The starting design was a 124-residue nanobody (VHH) directed at a DUF2158 domain-containing protein from Cytophagales, and it could not be placed on that target with any confidence. Every structure described here, and every gain, loss or lack of change, was estimated by computation rather than measured.

Target sequence: MTTETLFREGDEVVVKSARNPIPMIVRQVYLNQPNNSVKYKCSWQLFDGRISNTIYDHADLEFVIPSNQG

Starting nanobody: EVQLVESGGGLVQPGGSLRLSCAASGRTDNIRYMGWYRQAPGKGRELVAGIHVYTNYTGYADSVKGRFTISRDNAKNTLYLQMNSLRPEDTAVYYCAFPESIGGFYISEEYRYWGQGTLVTVSS

This is the structural model for those sequences.
């Protein structure tokens, strides 16, 4: 049995292949979508302090390169 | 704990340039955001420029776009702010800091680990 790793609330992600990737935080995971797709509400803080939110498909996201943990 | 050493401030005439440096040492392995902040006399502290360590995403306050450039030297854990075309309204104490705000550059008031600050005075 194979399970796919989902992003979880609190994960730091970027849009795949973005030229200037904006780091975002996963705020909500939406399950039970048609065709078993998974969507994520992601947020980041704009430089002026505003919070922006966008919903992304699982396939569009990847972890911020996580291995630069100290 | 992160230790910050700031330098590069001084007195400069309008239109001049300065380069600020911030050397970071200590426990830098958990730092995701680094920023330059400034506080003019009698005013609140404002974010001037910031950079995300892993993605190099950068941002600038509208008041400094096109004039200031943030950068870092990954090998030396050093943050820079190149300030060009300086104006009297840029006069302030400039601080480097590592934000604790999740997903952004803003710092909770409860978690302040600032450098000592470096004074920039732009005066005719």
């Amino acid at each position: 049995m194979t399970t796919e790793t989902l992003f979880r609330e609190g994960d730091e992600v970027v849009v795949k292949s973005a030229r200037n990737p904006i780091p975002m935080i996963v705020r909500q995971v939406y399950l039970n979508q048609p065709n078993n797709s998974v969507k994520y509400k992601c947020s980041w803080q704009l430089f002026d302090g505003r919070i922006s939110n966008t919903i992304y498909d699982h396939a569009d996201l990847e972890f911020v390169i996580p291995s630069n943990q100290g | 704990e992160v230790q910050l050493v700031e330098s590069g401030g001084g007195l400069v005439q309008p239109g001049g340039s300065l380069r600020l440096s911030c050397a970071a040492s200590g426990r830098t392995d958990n730092i995701r955001y680094m920023g330059w902040y400034r506080q003019a006399p009698g005013k609140g502290r404002e974010l001037v420029a910031g950079i995300h360590v892993y993605t190099n995403y950068t941002g600038y306050a509208d008041s400094v776009k096109g004039r200031f450039t943030i950068s870092r030297d990954n090998a030396k854990n050093t943050l820079y702010l190149q300030m060009n075309s300086l104006r009297p309204e840029d006069t302030a104490v400039y601080y480097c800091a590592f934000p604790e705000s999740i997903g952004g550059f803003y710092i909770s008031e409860e978690y302040r680990y600032w450098g000592q600050g470096t004074l920039v005075t732009v005066s005719s």

Residues are numbered sequentially along each chain, not by an antibody scheme. All swaps were in the nanobody, and each variant was compared with its parent, the best design up to that point.

For Y57F+I102L+G103H, the predicted effect was about neutral. Removing a hydroxyl in CDR2 and altering two CDR3 residues left the binding mode unresolved, and the starting design remained the parent.

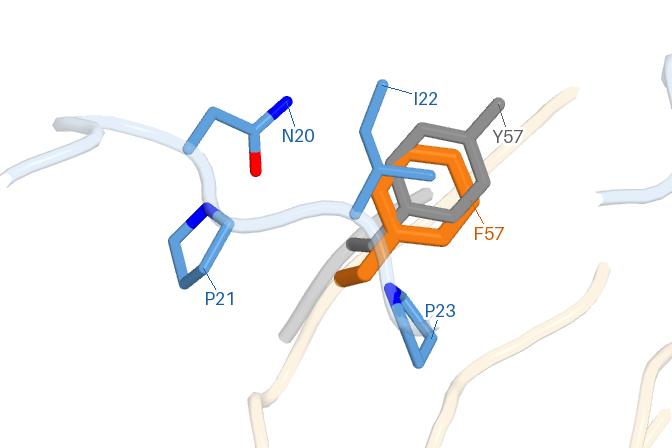
Y57F near target Asn20, Pro21, Ile22 and Pro23, with the old side chain gray, the new one orange and target residues blue. Throughout, dashed lines are the polar contacts of just the one model drawn; the text goes by what most predictions agree on, which may be fewer bonds.

I107T+R112L had a negative predicted effect and was dropped. These CDR3 swaps made one position polar and stripped the charge from another, but with no reliable pose, contacts could not explain the result.

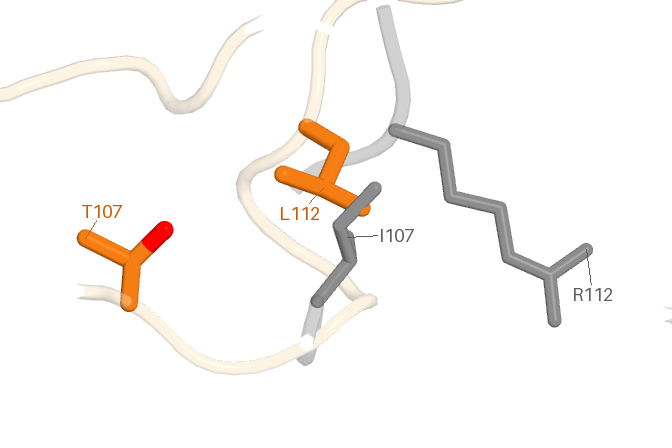
I107T+R112L, with the old binder laid onto the new pose and no target residue close enough to draw.

With N30H+H52Y+I102Y, the predicted effect was also negative. A new aromatic side chain in each CDR did not settle the nanobody on the target.

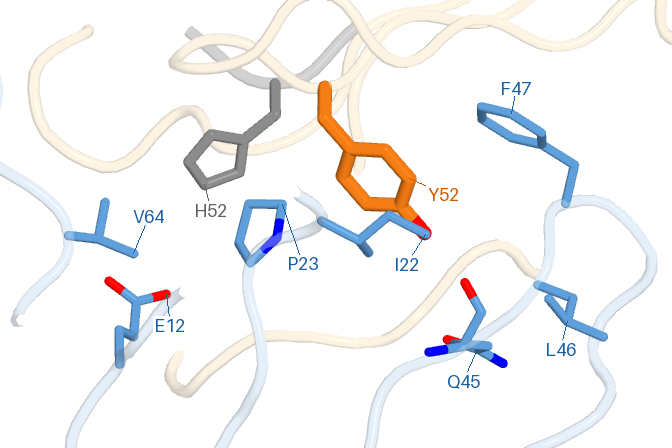
H52Y with target Glu12, Ile22, Pro23, Gln45, Leu46, Phe47 and Val64.

R32Q+G103L gave a negative prediction. It removed a positive charge from CDR1 and put a hydrophobic side chain on a flexible CDR3 position, and the placement stayed uncertain.

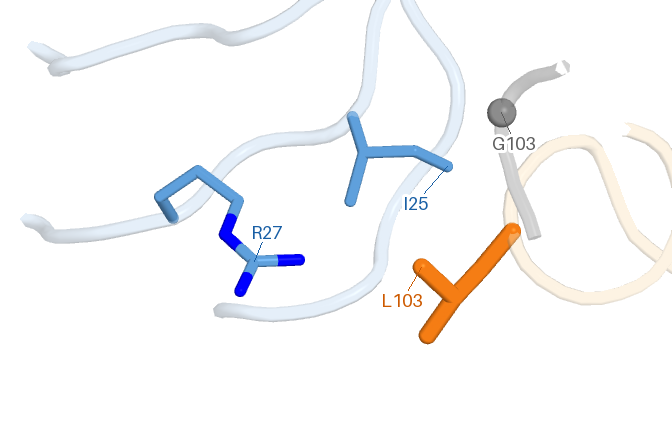
G103L beside target Ile25 and Arg27.

The predicted effect of D29T+Y54L+Y57A+Y106T was negative. Three tyrosines were lost across CDR2 and CDR3, along with an acid in CDR1, though no dependable contacts showed which loss mattered.

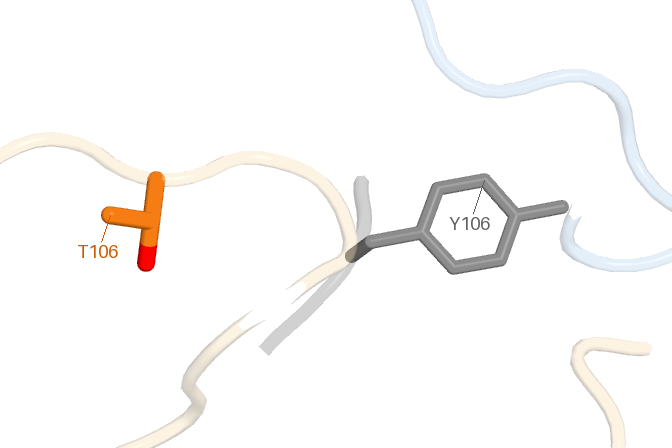
Y106T, with the old binder laid onto the new pose and no target residue within drawing range.

T55S+G104R likewise had a negative predicted effect. Trimming a methyl from CDR2 and adding a long, charged side chain to CDR3 yielded no trustworthy pose, so the parent was unchanged.

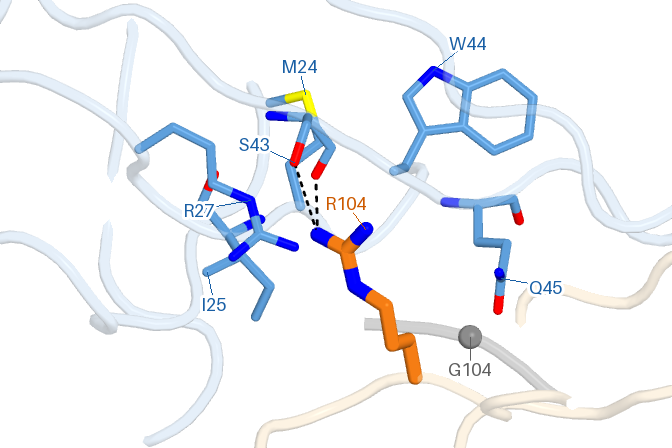
G104R with target Met24, Ile25, Arg27, Ser43, Trp44 and Gln45.

For T55V+T58Y+G103T, the predicted effect was positive, and this variant became the parent. A defined pose emerged, with Val55 of CDR2 resting against target Pro21, Pro23 and Val64. Valine has nearly the shape of threonine but carries a methyl in place of the hydroxyl, which plausibly suited this nonpolar patch. Tyr58 made no consistent contact and Thr103 only grazed target Gln45, although either could have influenced loop shape.

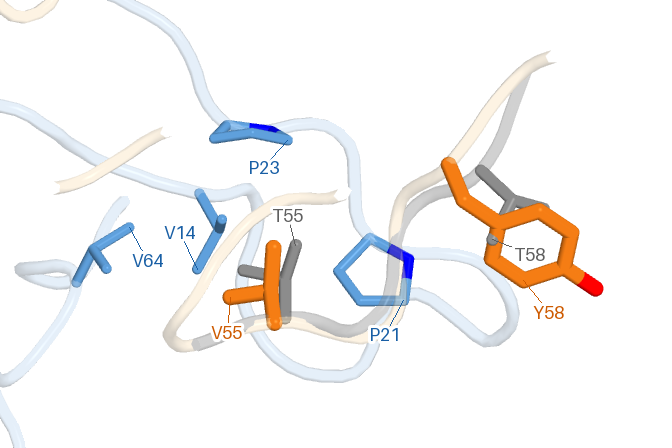
T55V+T58Y with target Val14, Pro21, Pro23 and Val64.

G59K+I102Q+F105W had a negative predicted effect, and the pose became uncertain again. In the parent's CDR3, Ile102 had leaned on target Ile25 and Phe105 on target Phe47, which Gly59 of CDR2 also brushed. A polar glutamine and two bulkier residues may have fitted these hydrophobic surfaces poorly.

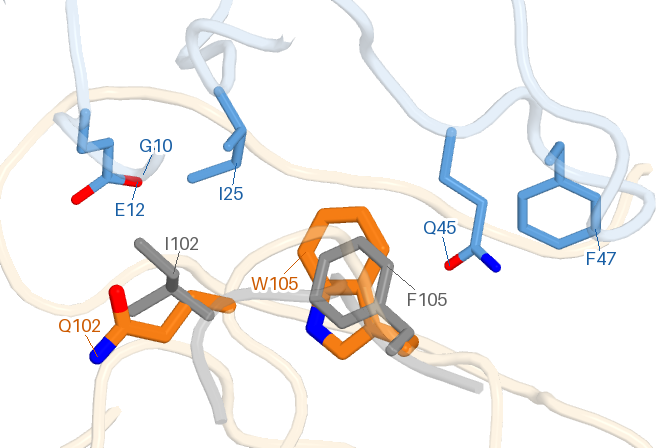
I102Q+F105W with target Gly10, Glu12, Ile25, Gln45 and Phe47.

Y54P+V55H+Y57F produced a strongly negative predicted effect, with no reliable placement. All three CDR2 positions had been in contact: Tyr54 with target Val64 and Pro66, Val55 with the nonpolar patch, and Tyr57 with target Ile22 and Pro23. The swaps removed a ring, introduced polarity and deleted a hydroxyl, probably disturbing the loop's fit as a whole.

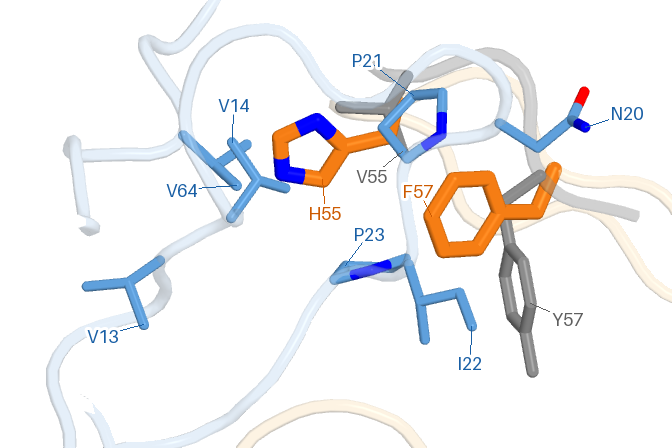
Y57F and V55H, laid onto the earlier design's pose, with target Val14, Pro21, Ile22, Pro23 and Val64 among the residues drawn.

For Y54P+G59N, the predicted effect was again strongly negative. The pose dissolved even with Val55 and Tyr57 intact. Proline could not supply the broad face that Tyr54 had laid against target Val64 and Pro66, and it restricts the backbone, but asparagine near target Phe47 might also have contributed.

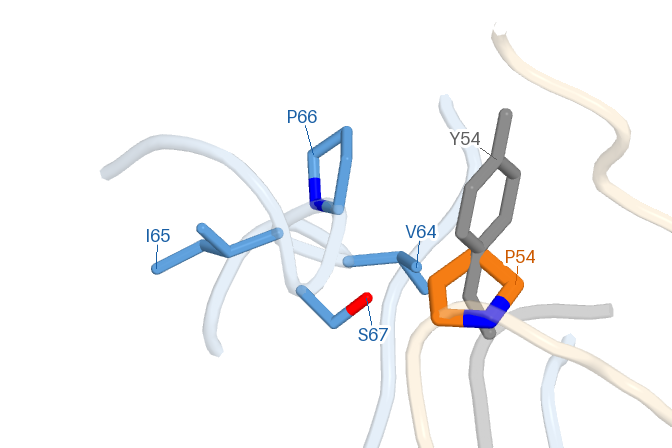
Y54P with target Val64, Ile65, Pro66 and Ser67.

G50E+Y54H+I102V gave a strongly negative prediction and no settled pose. Glutamate replaced a CDR2 glycine that had skimmed target Phe47, while smaller residues replaced Tyr54 and Ile102, both of which had covered hydrophobic target surface. Tyr54 had now been replaced in three sharp declines, which suggested that it mattered, although it was never swapped alone.

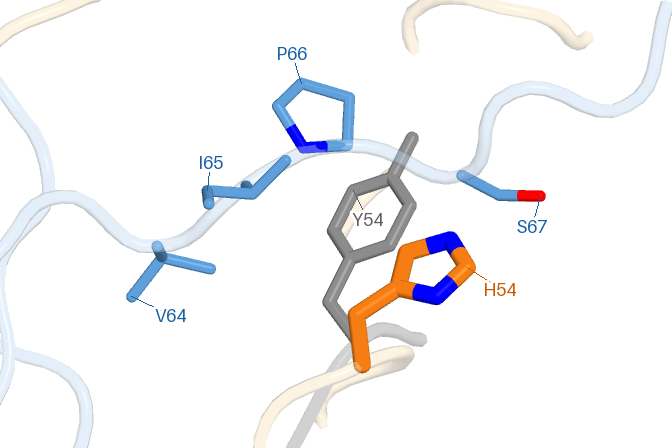
Y54H, laid onto the earlier design's pose, with target Val64, Ile65, Pro66 and Ser67.

The predicted effect of Y33K+G59T+F105Y was strongly negative, and the pose was lost. Tyr33 of CDR1 had made only glancing contact with target Glu12 and Pro23. Lysine could in principle have paired with that acid, but the other swaps added hydroxyls at two positions bordering target Phe47, and the three effects could not be separated.

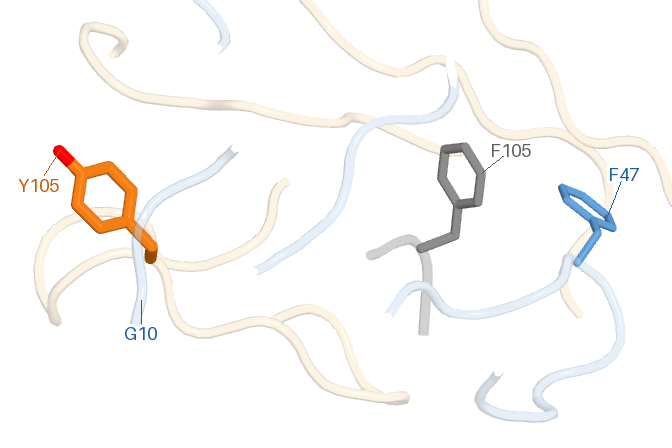
F105Y, laid onto the earlier design's pose, with target Gly10 and Phe47.

Y33R+N56R+I107T+R112L had a strongly positive predicted effect and was carried forward as the parent. Where tyrosine had hardly engaged, Arg33 formed a salt bridge with target Glu12 and a hydrogen bond to the backbone of target Pro23. Arginine's broad guanidinium group can serve both kinds of partner at once. Thr107, replacing an isoleucine with no stable contact, hydrogen-bonded to target Gln45, including through the backbone. Arg56 just brushed target Pro21, as asparagine had, and position 112 remained outside the interface.

The surrounding contacts shifted too. Nanobody His52, Tyr57 and Thr103 gained packing against target Glu12, Phe47 and Gly10, respectively, while Ile102 left target Ile25 and Phe105 left target Phe47. Since I107T+R112L had been unfavorable in the starting design, any benefit from that pair apparently depended on the other swaps.

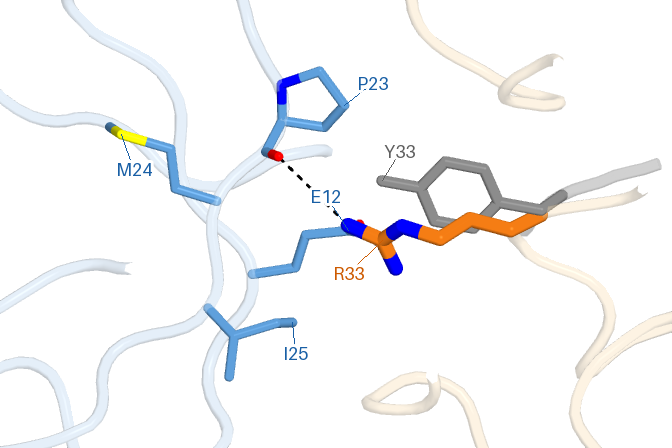
Y33R with target Glu12, Pro23, Met24 and Ile25.

With E100K+S108D, the predicted effect was positive, making this the new parent. Neither CDR3 position held a steady contact before or after, so the contacts did not explain the gain. An indirect effect of the rearranged charges on the loop was one possibility.

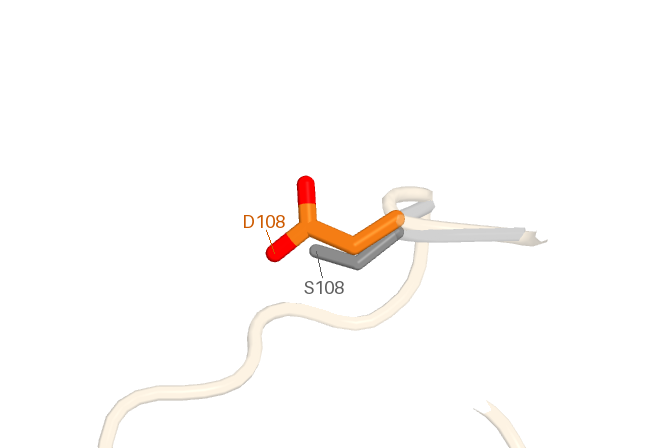
S108D, with no target residue near enough to draw.

G50E+Y57H+Y58F+Y106K had a strongly negative predicted effect. Tyr57 had spanned target Ile22, Pro23 and Phe47 while hydrogen-bonding to the backbone of target Gln45. The shorter histidine kept the first two contacts but bonded to the backbone of target Pro21 instead. Lys106 preserved the tyrosine's contacts with target Gln45 but not with target Phe47, and Phe58 lost a light touch on that same ring. Thr107 also gave up its backbone hydrogen bond. New packing by nanobody Glu50 and Ala61 on target Phe47, and by Phe105 on target Arg27, apparently did not compensate.

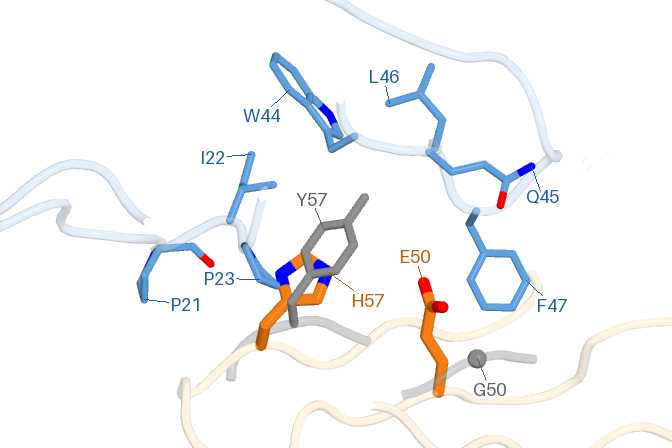
Y57H+G50E with target Pro21, Ile22, Pro23, Trp44, Gln45, Leu46 and Phe47.

For D29S+R32H+T107F, the predicted effect was negative, so the parent was kept. In CDR1, position 29 stayed clear of the target, while His32 offered target Glu12 a hydrogen bond and packing in place of the Arg32 salt bridge. Phe107 retained the backbone bond to target Gln45 and spread onto target Phe47, Asp48 and Gly49, but lost threonine's other hydrogen bond. Nanobody Tyr106 and Tyr54 also shed some packing. The wider coverage seemed a poor exchange for the specific polar interactions.

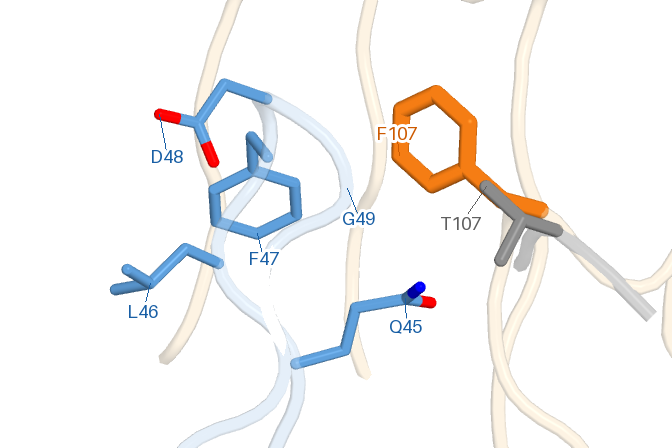
T107F with target Gln45, Leu46, Phe47, Asp48 and Gly49.

The best design overall combined T55V+T58Y+G103T, Y33R+N56R+I107T+R112L and E100K+S108D. It was predicted to be far better than the start, with a moderately confident interface.

Final nanobody: EVQLVESGGGLVQPGGSLRLSCAASGRTDNIRRMGWYRQAPGKGRELVAGIHVYVRYYGYADSVKGRFTISRDNAKNTLYLQMNSLRPEDTAVYYCAFPKSITGFYTDEEYLYWGQGTLVTVSS

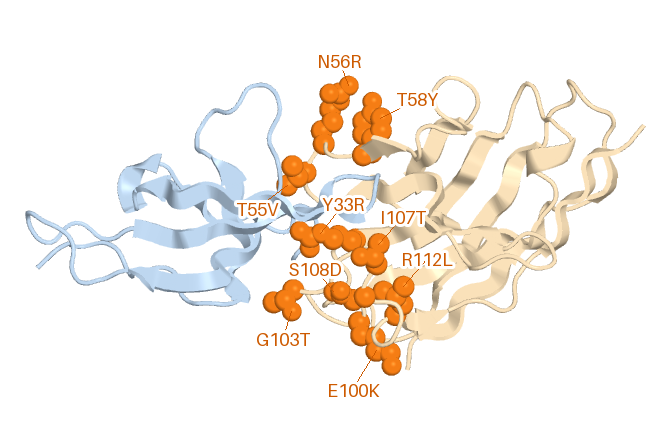
The whole final complex, with the target pale blue, the binder pale orange and side chains that differ from the start as orange spheres.

For this target, the predictions favored positive charge and hydrogen-bond donors around its Glu12, supplied by nanobody Arg32, Arg33 and His52. In CDR2, they favored a compact nonpolar Val55 against target Val14, Pro21, Pro23 and Val64, flanked by two large aromatics: Tyr54 on target Pro66 and Ser67, and Tyr57 reaching from target Pro23 to Gln45 and Phe47. In CDR3, Thr103 and the hydrophobic Phe105 covered target Ile25, with the latter extending over the strand from target Ser43 to Gln45. Aromatic Tyr106 and small, polar Thr107 hydrogen-bonded to target Gln45, and Tyr106 joined framework Leu47 against target Phe47.

The predictions disfavored variants that shrank the interface tyrosines, put proline at nanobody position 54, added side chains at nanobody Gly50 or Gly59, or traded salt bridges and hydrogen bonds for bulk. Because swaps always came in groups, these preferences were inferences about combinations rather than proven effects of single residues.